Sequence edits in a nanobody designed against DsrE

The target was sulfur reduction protein DsrE from the Terrabacteria group.

Target sequence: MKTLTMFLTTTPYAYENTHTAIQLARAALDKGYAVNLFASADGVHNFSRDQNPKGLPHASKEFAELMARGLRVELCGTCLNFRGIGADDFLPGAEPSSMKRLFGLMKLSDVFITLGS

Starting nanobody, numbered sequentially: QVQLVESGGGLVQAGGSLRLSCAASGSTDIIYTIGWYRQAPGKQREVVATSLDEDGFYYADSVKGRFTISRDNDKNTVDLQMNNLKPEDTADYYCRARDDEDDDGFADYWGQGTQVTVSS

This is the structural model for those sequences.
């Protein structure tokens, strides 16, 4: 089984990276990949609960659907702490994590994609 | 092969304290994170407190200032000091460890859980 990891550092609704991540994850899951997403910096906001996008696809809802299909989501814990984002504020199933884990994912993955600004 | 054994759960009145302990055994030399999760009846499992790495810990907002996690790498234990307990803290509490195996990712290990009941 092949493994895809995406490193997402940009906020939803301001950049196309969120849409790209959703579509790549969906396609990779459809092909039987193990799929990881590591969010850092402003990318952690993709996983906030209770988003209300008007006229745009709902980022956290789409990610929640992908997570139910096996997408593993890890959030930089230091980035969460810096932004005051608590566990009540992001999707269940997304995990606080560290940059050390990101480097481990880079080593383990067959494909590693950076989605940043 | 990591085994996790929780202890310290029980019944306590609101405002009281409990100390949970998790002992890890087996192939523990590569455990990179260890922490506490909880699940109340009818709710999803949630993080309470966990190590982020060598440098710090992450706490759920609902427990900040009341709960303190501590890790003893020499004993391979992680304790959760729970102060000023509230009925909302009633849940099954689980210890979780992750290691950095060279597989499809890192292995997850869960304990069997310990029940905490906070009565009003």

All structures and binding effects were computed rather than measured.

Variant D103P showed no change in predicted affinity. Neither it nor the starting design had a reliable pose, so the role of this CDR3 position could not be read. The starting design remained the parent sequence.

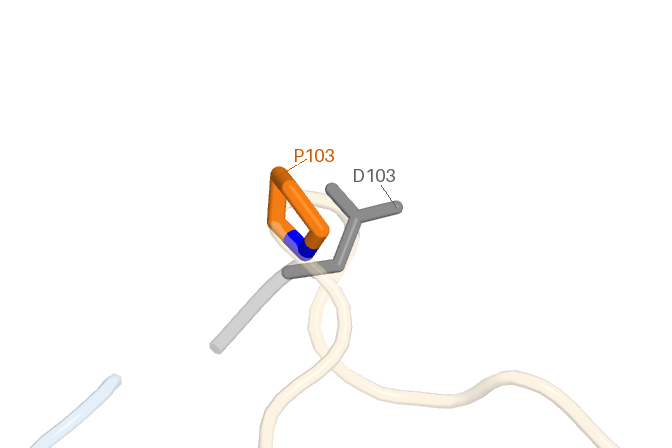
D103P, with no target residue near enough to draw; close-ups show old side chains in gray, new ones in orange and target residues in blue. In every panel, a dashed line is a polar contact in that particular model; some don't hold up in repeat predictions, and the text doesn't count them.

For L52V + D100Y, the predicted binding outcome was strongly favorable. A defined pose emerged, with Val52 in CDR2 against target Pro96 and Ser97, and Tyr100 in CDR3 against target Glu74 and Arg101. Tyrosine can offer a broad face to such long side chains, although this mutant did not separate the two edits. It became the parent sequence.

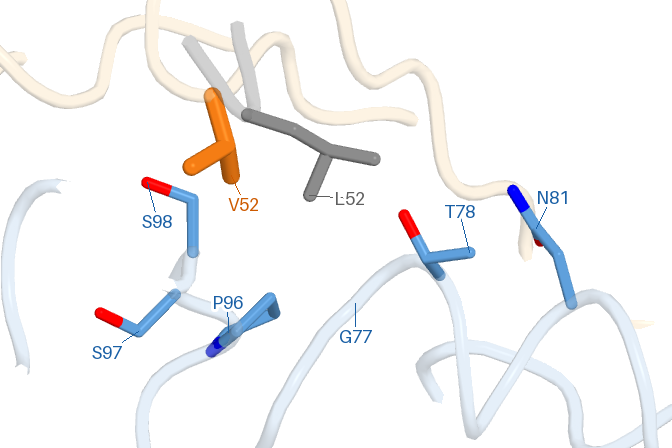
L52V with target Gly77, Pro96, Ser97 and Ser98.

Next to the parent sequence, Y59K + Y100S was predicted to bind far worse. The pose shifted, and CDR2 position 59 lost its backbone hydrogen bond to target Ala87. Ser100 lay against target Lys100 instead of Glu74 and Arg101. Either edit could have been responsible, and both were dropped.

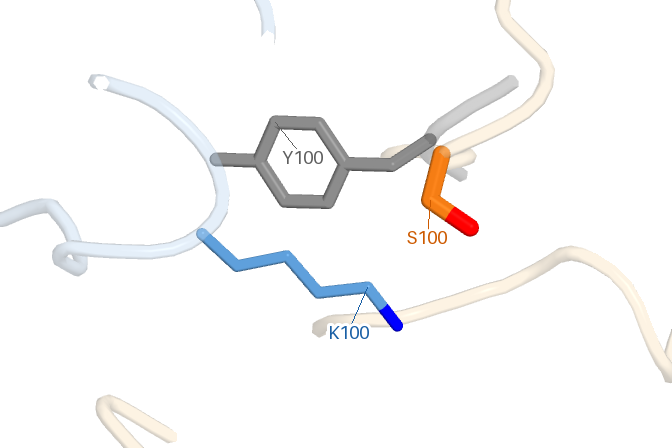
Y100S beside target Lys100, with the old binder laid onto the new pose.

The modelled effect of Y32Q + D104S on binding was negative. In CDR1, Gln32 grazed target Arg101, whereas Tyr32 had lacked a steady contact. In CDR3, Ser104 kept the backbone hydrogen bond to target Arg72 but lost the bond from Asp104 to target Thr3. That loss may have contributed, but the edits were tested together.

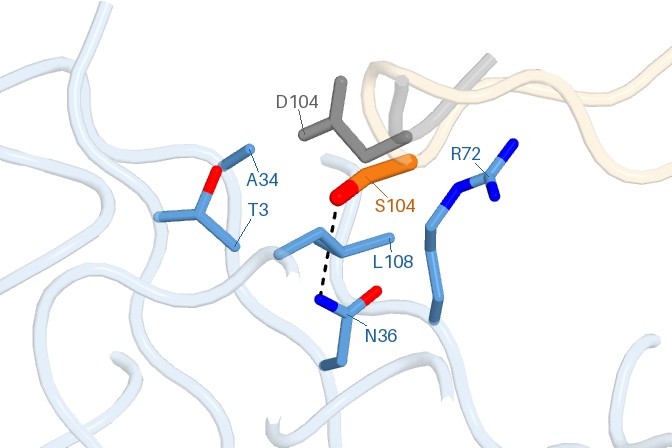
D104S with target Thr3, Arg72 and Leu108.

With T50K, predicted affinity fell sharply. Thr50 in CDR2 had only brushed target Pro96, yet the mutant had no reliable pose. A long, charged side chain was probably hard to accommodate there.

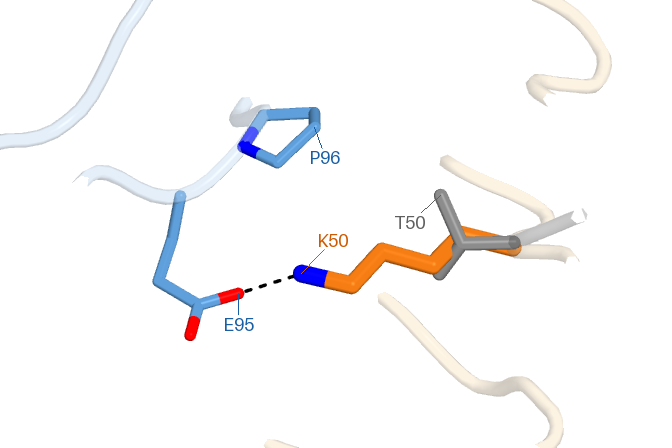
T50K with target Glu95 and Pro96.

Mutant D53E had greatly diminished binding in the model. Asp53 in CDR2 had lightly touched target Ser98 and Lys100, and the longer glutamate formed a hydrogen bond with the former and a salt bridge with the latter. These apparently favorable contacts did not explain the loss.

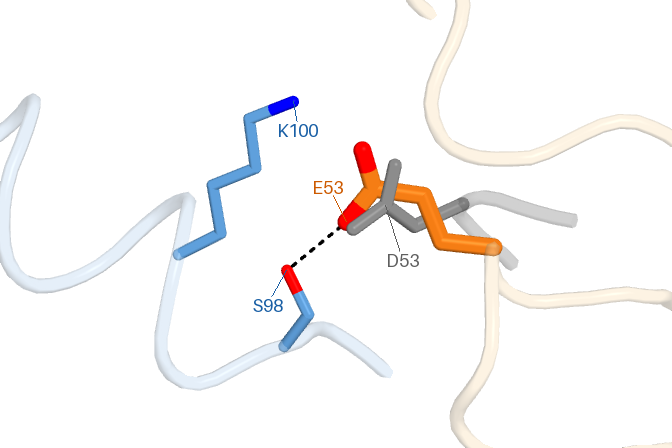
D53E with target Ser98 and Lys100.

Variant Y32K showed a large loss in predicted affinity. Neither residue contacted the target steadily, but the pose shifted, separating framework Val47 from target Ala87 and Asp88, and binder Val52 from target Pro96. The tyrosine may have mattered indirectly, by supporting the binding loops.

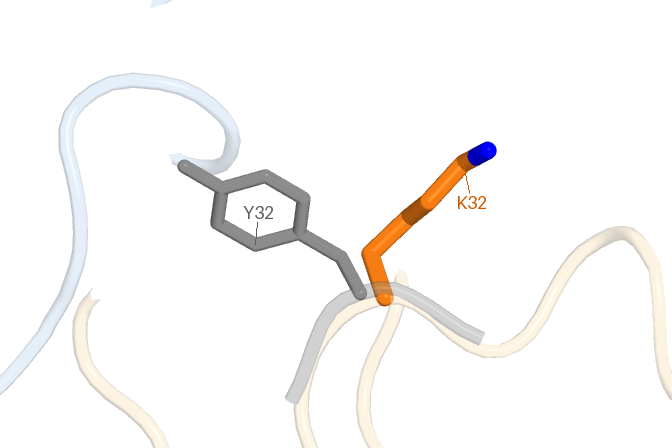
Y32K, with the old binder laid onto the new pose and no target residue near enough to draw.

For Y32S + R98E, the computed outcome was strongly unfavorable, and no reliable pose remained. Arg98 in CDR3 had formed a salt bridge with target Glu95, so the charge reversal plausibly introduced repulsion. However, binder position 32 had already proved sensitive, and the loss could not be assigned to one edit.

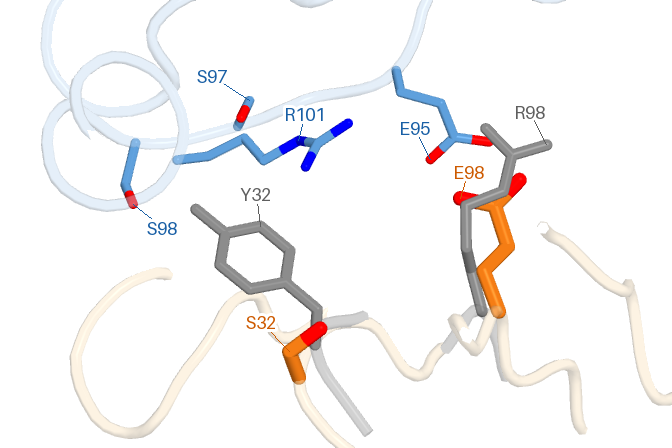
R98E + Y32S with target Glu95, Ser97, Ser98 and Arg101, the variant laid onto the earlier pose.

Compared with the parent sequence, Y58F was predicted to bind worse. Tyr58 in CDR2 had rested on target Gly77 and Asn81 and hydrogen-bonded to the Thr78 backbone. Phenylalanine lost that bond while adding contacts with target Leu80 and Pro96. The pose shifted, breaking the backbone bond between binder Tyr59 and target Ala87, which may have outweighed the added packing.

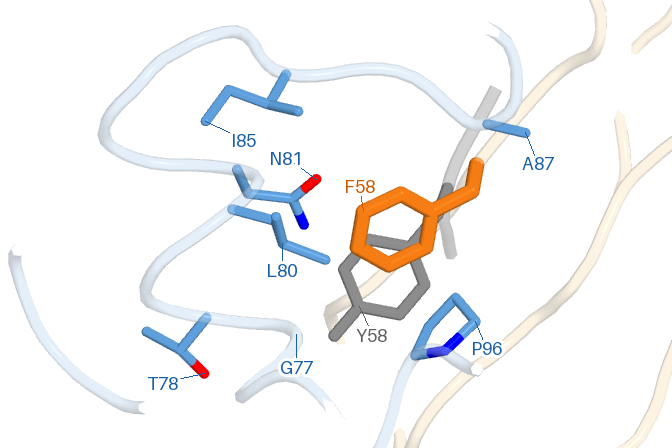
Y58F with target Gly77, Thr78, Leu80, Asn81 and Pro96.

The predicted effect of T50V on binding was strongly negative. Valine resembles threonine in size, but it did not keep the light contact with target Pro96. Together with T50K, this suggested a need for a small polar residue, although the contacts did not account for so large a loss.

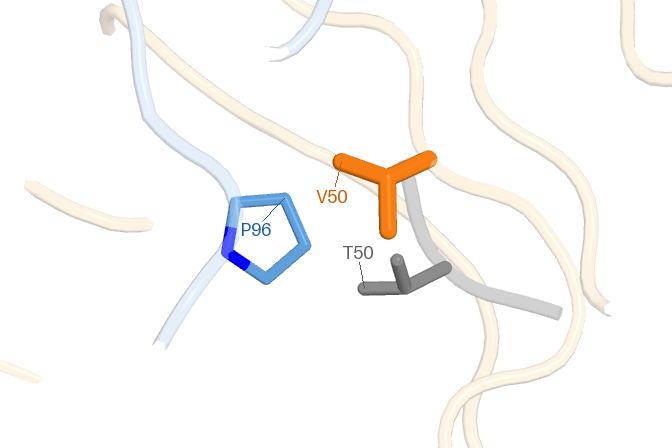
T50V with target Pro96.

With D103A, modelled affinity fell. Asp103 had barely reached target Leu108, whereas alanine packed against it and made a backbone hydrogen bond to target Asn36. Neighboring binder Asp104, however, lost its backbone bond to target Arg72, suggesting an unhelpful rearrangement of CDR3.

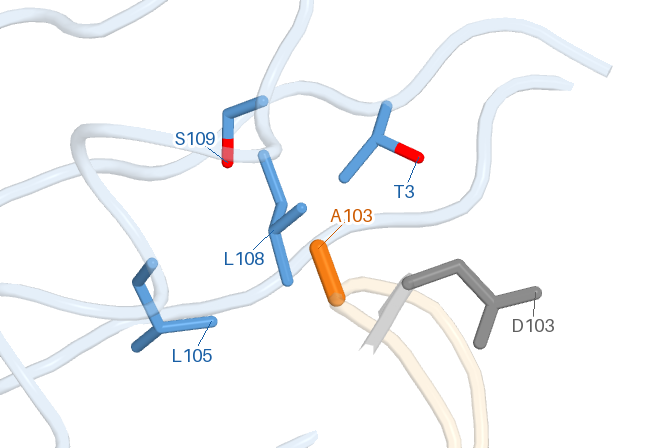
D103A with target Thr3, Leu105, Leu108 and Ser109, the old binder laid onto the new pose.

Mutant D53G + D104Y had greatly diminished predicted binding and no reliable pose. Glycine removed a side chain near target Ser98 and Lys100, while bulky tyrosine replaced the aspartate bonded to target Thr3 and Arg72. Added flexibility, crowding or both could have been the cause.

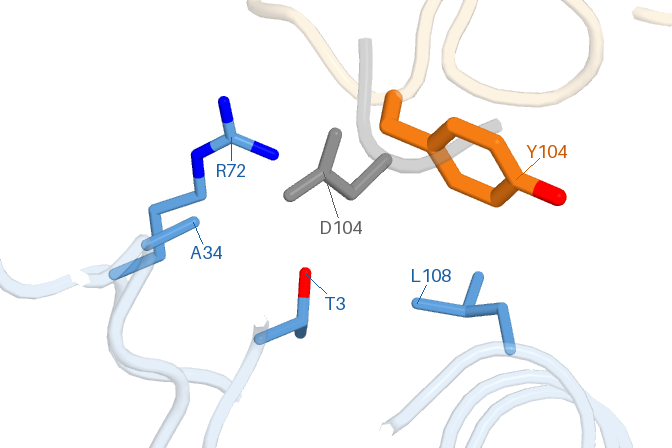
D104Y with target Thr3, Arg72 and Leu108, the variant laid onto the earlier pose.

Variant Y58L showed a gain in predicted affinity. Leucine gave up the hydrogen bond to target Thr78 but packed against Leu80, Asn81, Ala87 and Pro96. Binder Thr50 also settled onto target Pro96, and binder Val52 gained contacts with target Gly77 and Ser98. Since phenylalanine had lost the same bond and fared worse, the smaller, branched side chain probably fitted this largely nonpolar patch better. The mutant became the parent sequence.

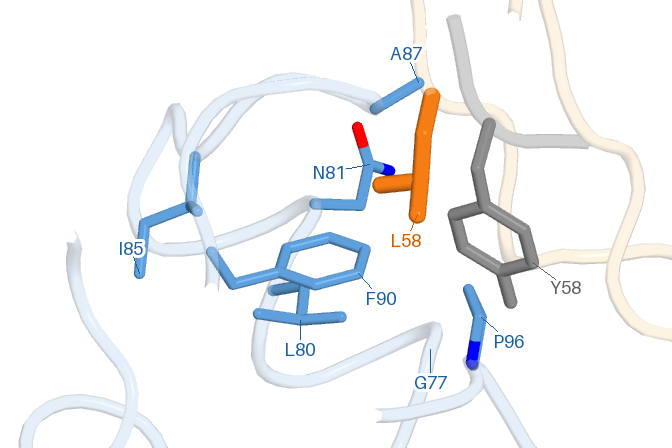
Y58L with target Leu80, Asn81, Ala87 and Pro96.

For the reversion Y100D, the predicted binding outcome was unfavorable. Tyr100 had packed against target Glu74, Ser97 and Arg101, with hydrogen bonds to the Pro96 backbone and Arg101. Aspartate only grazed target Lys100. This isolated a contribution from the tyrosine, probably through its greater reach and surface.

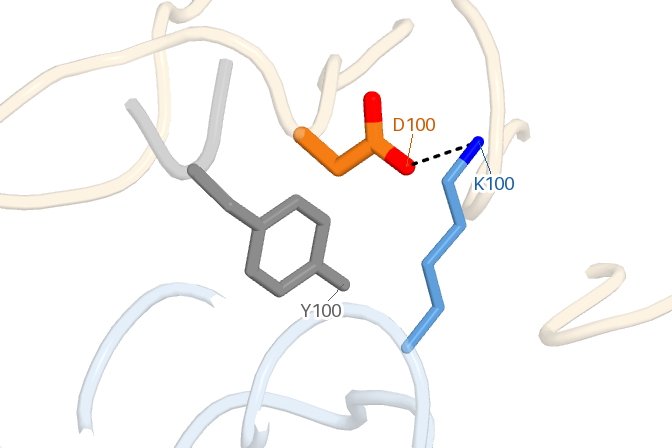
Y100D beside target Lys100, with the old binder laid onto the new pose.

Next to the parent sequence, G105R was predicted to bind better. Both glycine and arginine at this CDR3 position barely touched target Arg72, so direct contact did not explain the gain. Binder Asp104 newly packed against target Leu108, and replacing glycine may have steadied the loop. The edit was carried forward into the parent sequence.

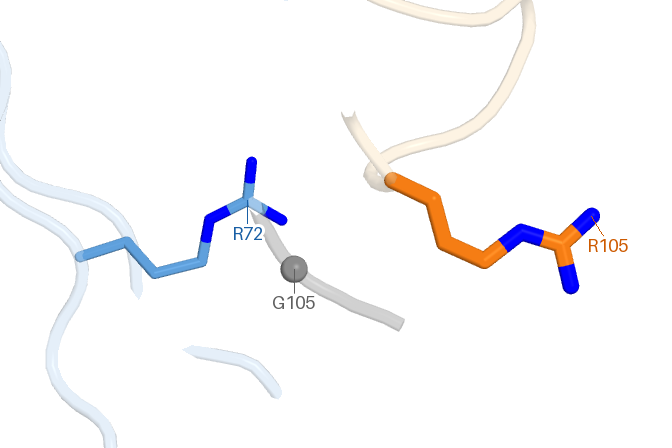
G105R beside target Arg72, with the old binder laid onto the new pose.

The computed effect of Y100G on binding was strongly negative. Glycine lost the tyrosine's hydrogen bond and packing with target Glu74 and barely reached target Arg101. The pose shifted, bringing binder Arg105 near the like charges of target Arg72 and Arg101. The ring thus appeared to help position the loop.

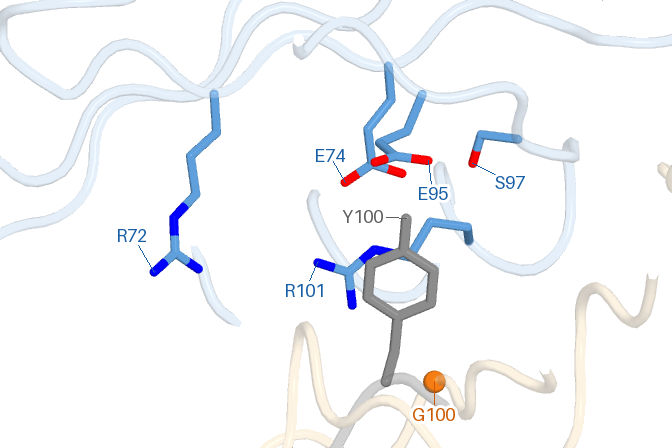
Y100G with target Arg72, Glu74 and Arg101.

With the reversion V52L, predicted affinity fell. Valine had covered target Pro96, Ser97 and Ser98, whereas leucine met Gly77 and Pro96. Binder Thr33 lost its hydrogen bond to the target Pro96 backbone, and binder Thr50 lost its packing on that residue. The shorter valine probably let these neighbors sit closer.

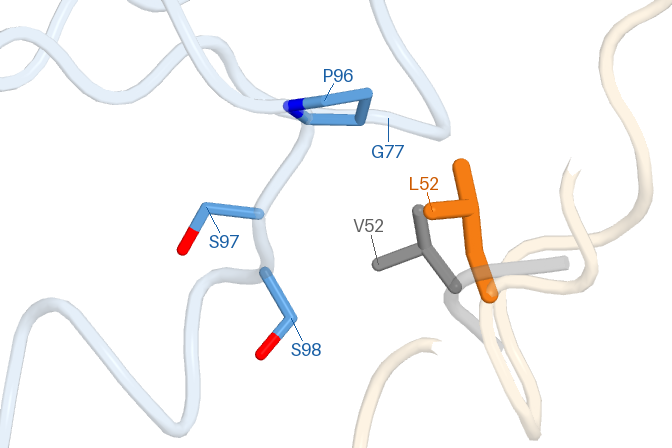
V52L with target Gly77, Pro96, Ser97 and Ser98.

The best design overall carried L52V + Y58L + D100Y + G105R. It had a confidently modelled interface and was predicted to bind far better than the starting design.

Final sequence: QVQLVESGGGLVQAGGSLRLSCAASGSTDIIYTIGWYRQAPGKQREVVATSVDEDGFLYADSVKGRFTISRDNDKNTVDLQMNNLKPEDTADYYCRARDYEDDDRFADYWGQGTQVTVSS

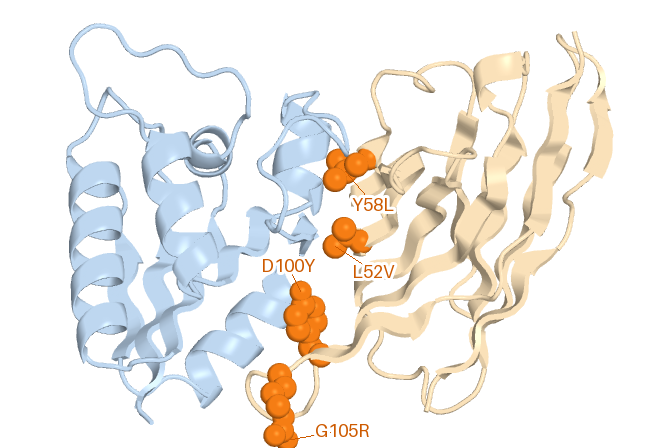
The final complex, with the target in pale blue, the binder in pale orange and side chains that differ from the start as orange spheres.

The predictions favored compact side chains around target Pro96: a small polar threonine at binder position 50, valine at 52, and leucine at 58, which also covered target Leu80, Asn81 and Ala87. At binder position 100, they favored a large tyrosine that hydrogen-bonded to target Glu74 and lay against Arg101. Arginine was preferred to glycine at binder position 105, possibly for loop shape. The final model also paired binder Arg96 and Arg98 with target Glu95, and held backbone hydrogen bonds from binder Tyr59 to target Ala87 and from binder Asp104 to target Arg72.

The predictions argued against small residues at binder position 100, an aromatic ring at 58, leucine at 52, and lysine or valine at 50. They also favored keeping binder Tyr32, Asp53 and Asp103, even when their contacts were sparse. Added contacts were not enough on their own, and were better avoided when they displaced neighboring packing or backbone hydrogen bonds.